# Substitutions in a minibinder against an Ackermannviridae DNA-binding domain protein

The binder covers a stretch of helix and adjoining loops on a DNA-binding domain protein from an unclassified Ackermannviridae phage, a surface mixing aromatic, small polar and positively charged side chains. The binder has 67 residues and approaches with two helices. All structures and outcomes here are computed predictions, plausible but unverified by experiment.

Target: MDMRGRSSRKVCGIGVNDVEHATYSKSFGVWSSMLTRCTSPKRYPSYVGVTVCDEWLTFSVFERWFDDNYIEGMSLDKDLMNVGSKQYSPRNCNFVPPSLNTLFHNHTPKNDGIPRGVIQSSKNSYSAYISKRGKNTHLGSFGCAEDAAVAVIEARRVYINEELKRCEGLGVNQKLIEVLRVRNNNV

Starting binder: MSEAERIQKRIAKVEAYIDYLESKREKMEELRFNAKDKKEGDKIYRQIESLDRKLDAAYEKLDELKQ

Each candidate alters the binder and is compared with the working design, the best so far.

## Tyr59Leu

Problem. Binder Tyr59, on the second helix, lies against target Lys42 and Arg43. Is Tyr59Leu predicted to enhance binding?

Solution. No, predicted binding falls sharply, and the binder can no longer be placed reliably. Leucine probably cannot replace the broad ring as a support for these long side chains.

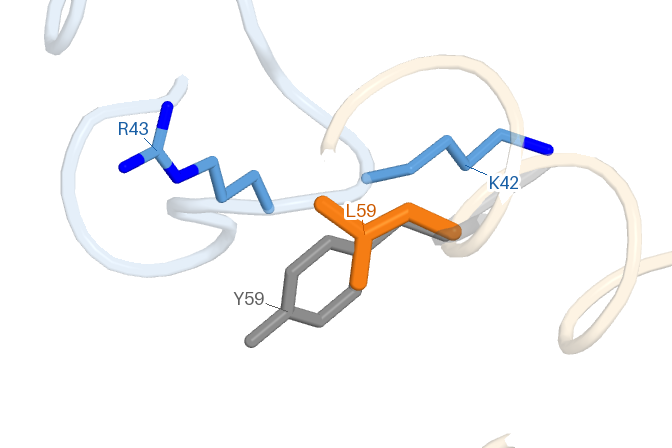
Tyr59Leu, overlaid on the earlier pose near target Lys42 and Arg43, with the old side chain gray, the new orange and target residues blue. The close-ups each come from a single predicted structure, whose polar contacts are dashed; the text counts only contacts that most of the models share.

## Asp52Thr and Tyr59Phe

Problem. Binder Asp52 forms a salt bridge with target Arg43, beside the Tyr59 contact. What consequence do these substitutions have for modelled binding?

Solution. It becomes weaker. Phe59 still meets target Lys42 and Arg43, but Thr52 only grazes Thr36 and Arg43. The lost salt bridge or the missing tyrosine hydroxyl could be responsible.

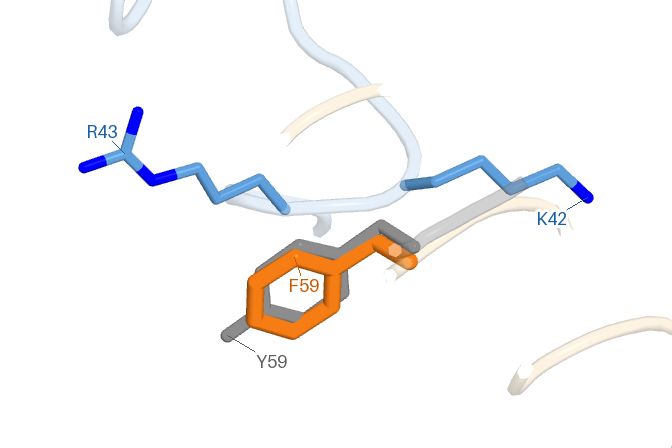
Tyr59Phe with target Lys42 and Arg43.

## Lys38Tyr

Problem. Binder Lys38, early in the second helix, rests against target His21 and Tyr24. What does Lys38Tyr do to predicted affinity?

Solution. It raises it, and this becomes the working design. Tyr38 meets the same residues, and a ring plausibly fits these aromatic neighbours better than a flexible, charged chain. The backbone of binder Ala35 gains a hydrogen bond to target Tyr24, while binder Asp42 loses one to His21.

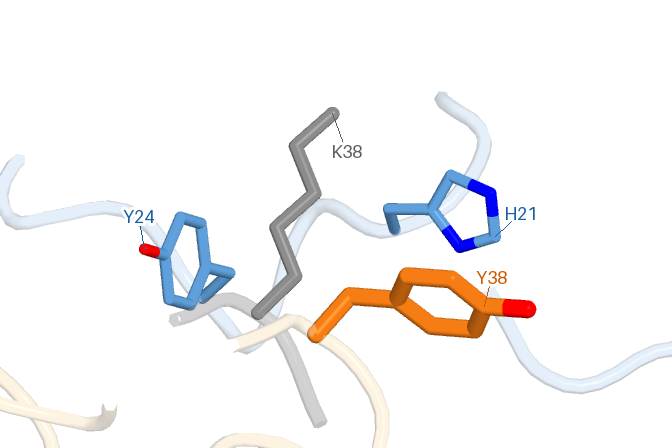
Lys38Tyr with target His21 and Tyr24.

## Ser23Ala

Problem. Binder Ser23, on the first helix, makes no lasting target contact. Is Ser23Ala expected to enhance binding?

Solution. No, predicted binding is essentially unaltered, so Ser23 stays. Alanine also sits clear of the target. The hydrogen bond from binder Ala35 disappears at no evident cost.

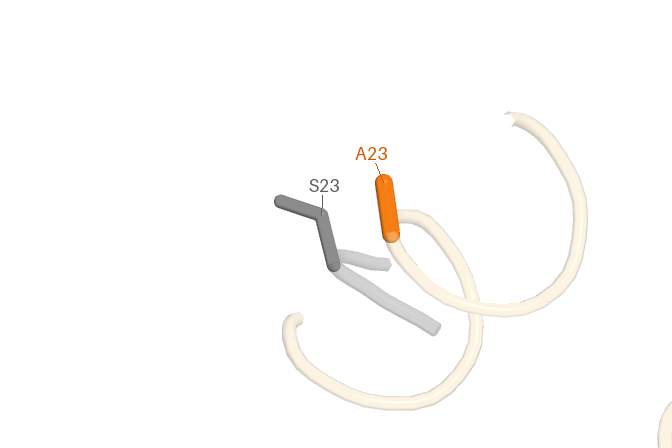
Ser23Ala, with no target residue near enough to draw.

## Arg32Tyr, Arg46Pro and Asp56Asn

Problem. Binder Arg32 hydrogen-bonds to the target backbone at Thr23 and Ser25, binder Arg46 sits near the similarly charged target Arg9, and binder Asp56 hydrogen-bonds to target Ser40. How does modelled binding respond to replacing all three?

Solution. It becomes much weaker. Tyr32 and Asn56 preserve those hydrogen bonds, and Tyr32 adds contact with target Gly29, so the local contacts explain little. Pro46 makes no target contact but may disrupt the second helix; its effect is not isolated.

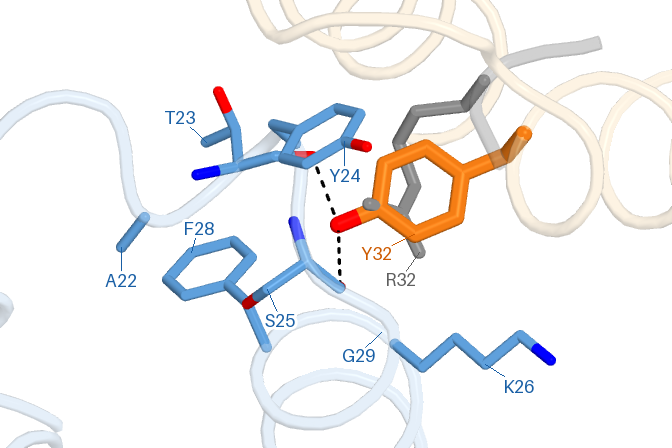
Arg32Tyr with the target segment around Thr23, Ser25 and Gly29.

## Glu26Ala and Tyr45Phe

Problem. Binder Glu26 has no persistent target partner, while binder Tyr45 sits against target Thr23 and Phe28. What do these substitutions do to computed affinity?

Solution. They raise it, and both enter the working design. Phe45 additionally reaches target Val11 and Ser32, and binder Asp42 gains a backbone hydrogen bond to Thr23. Dropping the hydroxyl may let the ring settle into this largely nonpolar patch, although Ala26, still away from the target, could contribute.

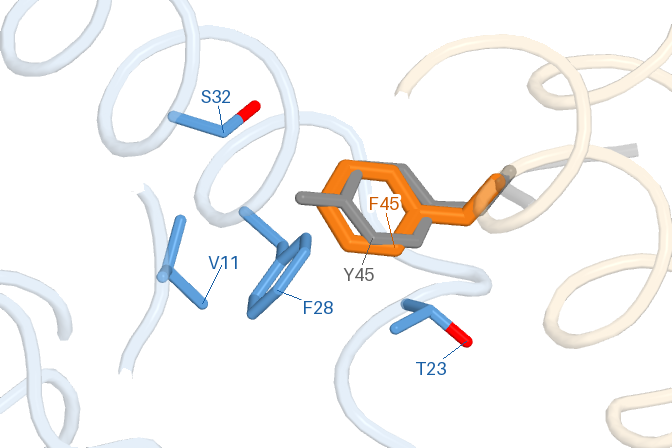
Tyr45Phe with target Val11, Thr23, Phe28 and Ser32.

## Glu29Asp, Ala35Met and Phe45Met

Problem. Binder Glu29 brushes target Gly29, the binder's loop residue Ala35 touches and hydrogen-bonds to target Tyr24, and Phe45 fills its patch. Are these substitutions predicted to enhance binding?

Solution. No, they greatly reduce predicted binding. Asp29 loses contact, Met35 only skims target Tyr24, and Met45 keeps Thr23 and Phe28 but misses Val11 and Ser32. Looser packing at either methionine may explain the loss.

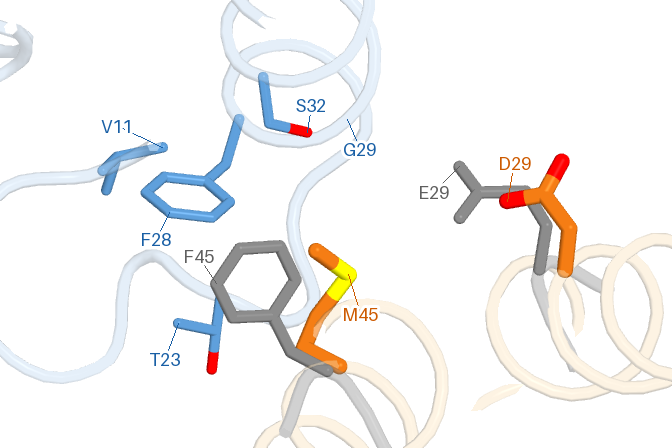
Phe45Met and Glu29Asp with target Val11, Thr23, Phe28, Gly29 and Ser32.

## Arg32Gln and Phe45Tyr

Problem. Binder Arg32 bonds to the target backbone at Thr23 and Ser25, and Phe45 contacts target Val11, Thr23, Phe28 and Ser32. What consequence does this pair have for predicted binding?

Solution. It becomes weaker. The shorter Gln32 bonds only to target Thr23, Tyr45 misses Val11, and binder Asp42 loses a hydrogen bond to Thr23. This fits a preference for phenylalanine, but either substitution could be costly.

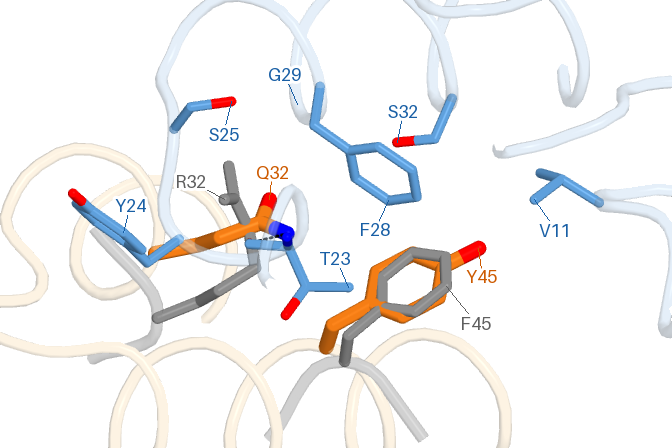
Phe45Tyr and Arg32Gln with target Val11, Thr23, Ser25, Phe28 and Ser32.

## Phe45Leu

Problem. Binder Phe45 spans the patch from target Val11 to Ser32. What does Phe45Leu alone do to predicted affinity?

Solution. It reduces it severely. Leu45 retains only target Phe28, and binder Asp42 loses its hydrogen bonds to Thr23. Hydrophobicity alone seems insufficient: the ring's size and flatness probably fill the patch and steady the neighbouring bonds.

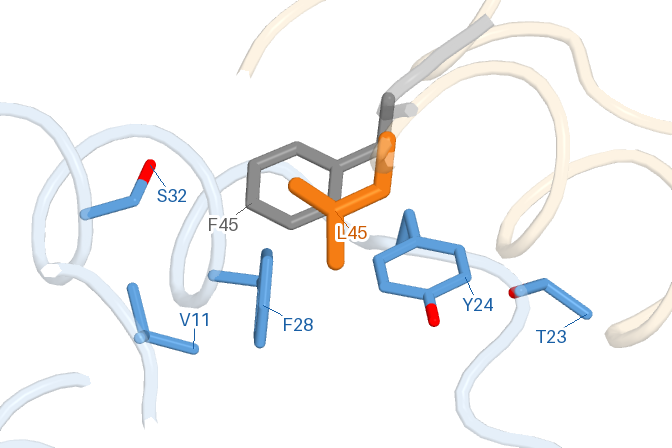
Phe45Leu with target Val11, Thr23, Phe28 and Ser32.

## Glu22Lys, Phe33Gln and Tyr38Phe

Problem. Binder Glu22 forms a salt bridge with target Arg43, binder Phe33 leans on target Lys26, and binder Tyr38 on target His21. Are these substitutions expected to enhance binding?

Solution. No, predicted binding declines. Phe38 touches target His21 and Tyr24, but Lys22 and Gln33 lose their partners. Reversing a charge beside Arg43 is a likely cause, though it is not tested alone.

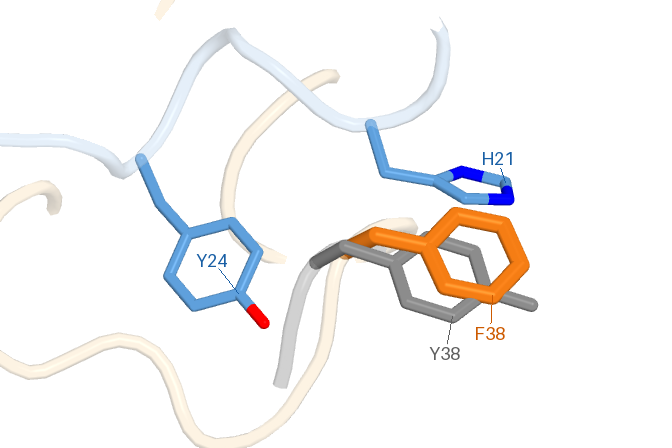
Tyr38Phe with target His21 and Tyr24.

## Tyr59Glu

Problem. Binder Tyr59 supports the positively charged target Lys42 and Arg43. What consequence does an acid here have for modelled binding?

Solution. It becomes weaker. Glu59 lies against both residues but forms no salt bridge. Opposite charge apparently cannot make up for the ring, which offers a broad face and possibly cation–π attraction.

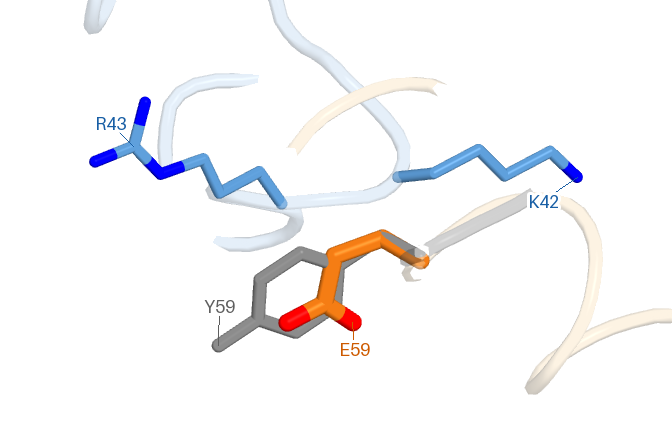
Tyr59Glu with target Lys42 and Arg43.

## Gly41Thr, Phe45Ser and Tyr59Gln

Problem. Binder Gly41 grazes target Thr23, Phe45 covers the patch around target Phe28, and Tyr59 meets target Lys42 and Arg43. What do these substitutions do to computed affinity?

Solution. They reduce it drastically, leaving no dependable binding arrangement. Removing both rings is probably enough, given the earlier single substitutions, so little can be learned about Thr41.

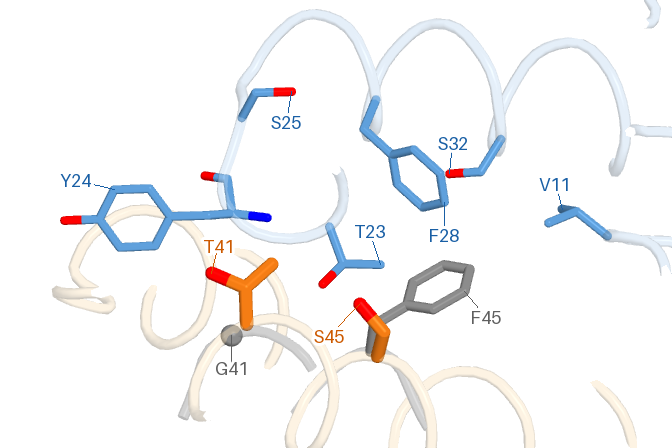
Phe45Ser and Gly41Thr, overlaid on the earlier pose near target Val11, Thr23, Tyr24, Phe28 and Ser32.

## Asp37Glu

Problem. Binder Asp37, in the connecting loop, lightly touches target Tyr24. Is Asp37Glu predicted to enhance binding?

Solution. No, predicted binding is about the same, and Asp37 stays. Glu37 keeps the charge but loses the touch, which presumably contributes little.

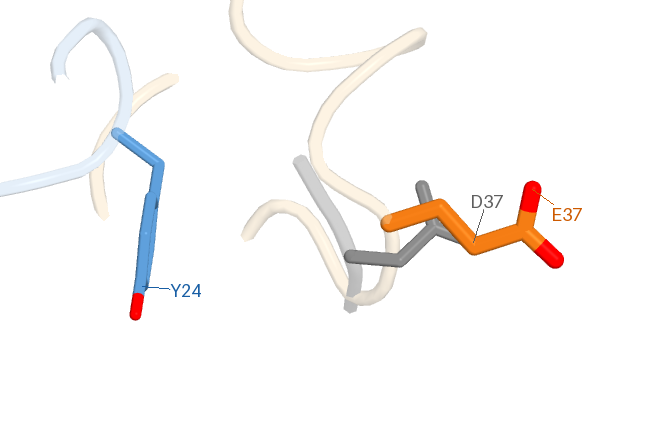
Asp37Glu with target Tyr24.

## Arg25Glu and Lys36Met

Problem. Binder Arg25 places a positive charge near target Arg43, and the binder's loop residue Lys36 brushes target Tyr24. What follows for modelled binding when both are replaced?

Solution. It hardly changes, and neither is kept. Glu25 forms a salt bridge with target Arg43, while Met36 loses contact. The effects may cancel, or another acid may add little where binder Glu22 and Asp52 already engage the arginine.

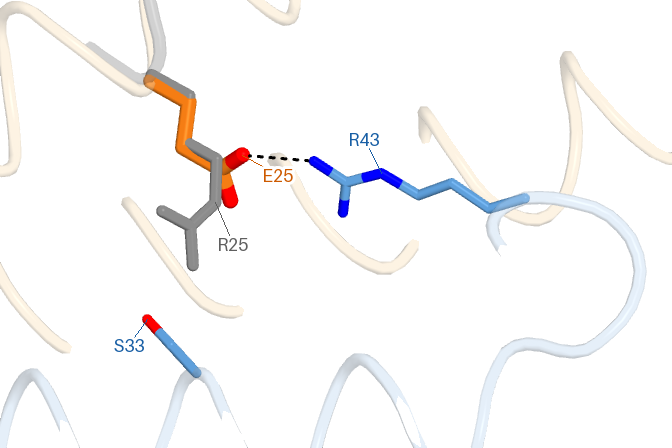
Arg25Glu with target Ser33 and Arg43.

## Phe33Gln and Asp52Gln

Problem. Binder Phe33 rests on target Lys26, and binder Asp52 pairs with target Arg43. What do glutamines at both positions do to predicted affinity?

Solution. They leave it roughly alone, and the working design stands. Gln33 only skims target Tyr24, while Gln52 hydrogen-bonds to Arg43. Neither the ring at 33 nor the charge at 52 appears essential.

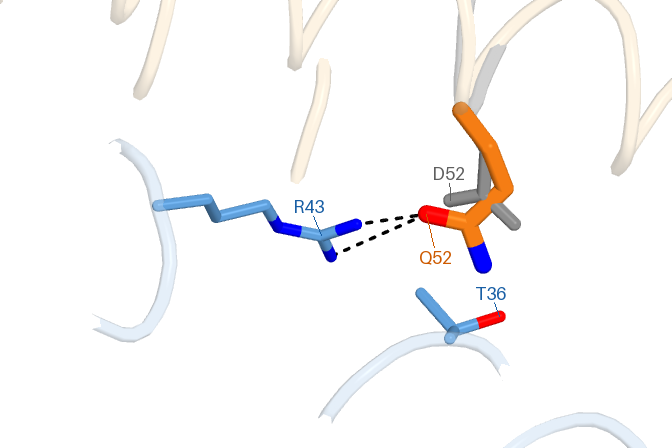
Asp52Gln with target Thr36 and Arg43.

## Asp56Thr

Problem. Binder Asp56, on the second helix, hydrogen-bonds to target Ser40. Is Asp56Thr expected to enhance binding?

Solution. No, it reduces predicted binding. Thr56 makes only glancing contact with target Ser40. Its branched side chain probably cannot place an oxygen where the carboxylate does.

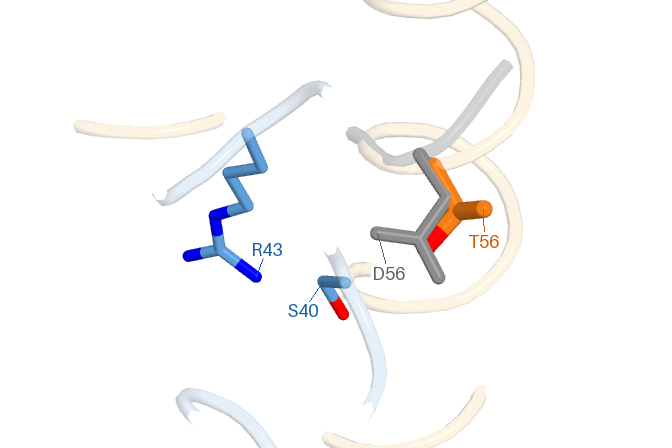
Asp56Thr with target Ser40 and Arg43.

## Glu29Pro

Problem. Binder Glu29, on the first helix, makes faint contact with target Gly29. What consequence does Glu29Pro have for computed binding?

Solution. Essentially none, and Glu29 stays. Pro29 loses a contact that was marginal anyway. Proline often disturbs helices, and the contacts do not explain its tolerance here.

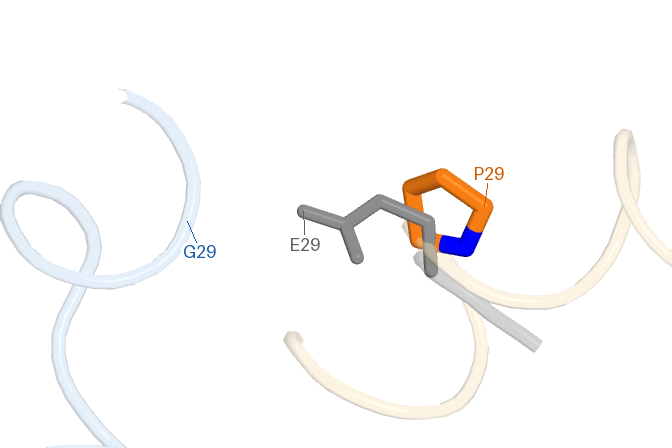
Glu29Pro with target Gly29.

## Phe33Val, Gly41Ala and Asp52Asn

Problem. Binder Phe33 touches target Lys26, Gly41 grazes target Thr23, and Asp52 forms its salt bridge with target Arg43. What do these substitutions do to predicted affinity?

Solution. They raise it, and all three enter the working design. Val33 loses contact, Ala41 nestles against target Thr23 and Tyr24, and Asn52 hydrogen-bonds to Arg43. The backbone of binder Lys36 also gains a hydrogen bond to Tyr24. Alanine may fill a small gap and stabilize the helix, but the credit cannot be divided.

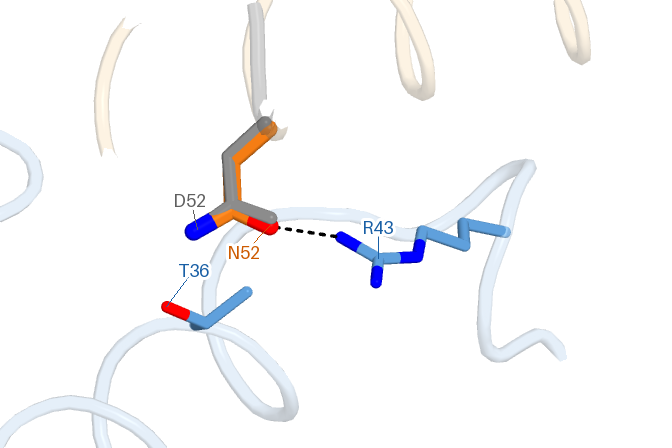
Asp52Asn with target Thr36 and Arg43.

## What this target wants from a binder

The best design carries Glu26Ala, Phe33Val, Lys38Tyr, Gly41Ala, Tyr45Phe and Asp52Asn. It is predicted to bind far better than the starting design, with a confidently modelled interface.

Final binder: MSEAERIQKRIAKVEAYIDYLESKRAKMEELRVNAKDYKEADKIFRQIESLNRKLDAAYEKLDELKQ

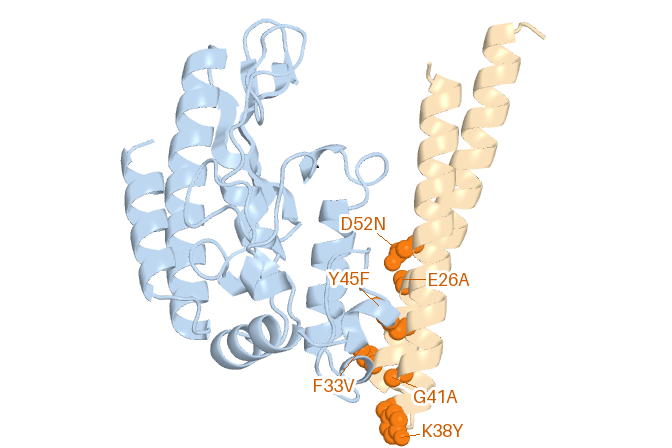
The final complex, with the target pale blue, the binder pale orange and side chains that differ from the start as orange spheres.

The predictions favor aromatic rings along the binder's second helix: tyrosine at 38 against target His21, phenylalanine at 45 among target Val11, Thr23, Phe28 and Ser32, and tyrosine at 59 against target Lys42 and Arg43. Alanine at 41 appears to suit the space beside target Thr23 and Tyr24.

Around these rings, the favored design keeps polar partners. Binder Arg32 bonds to the target backbone, binder Asp42 to target Thr23, and binder Asp56 to target Ser40. Binder Glu22, Glu49 and Asp63 pair with target Arg43, Arg9 and Lys42 respectively, though their individual worth is untested. Position 52 seems to need a partner for target Arg43, and a neutral amide can serve.

The predictions argue against removing the rings at 45 or 59 and against threonine at 56. Less certainly, since they come with other substitutions, they disfavor lysine at 22 and proline at 46. Binder positions 23, 29, 33 and 37 appear tolerant of the replacements tried.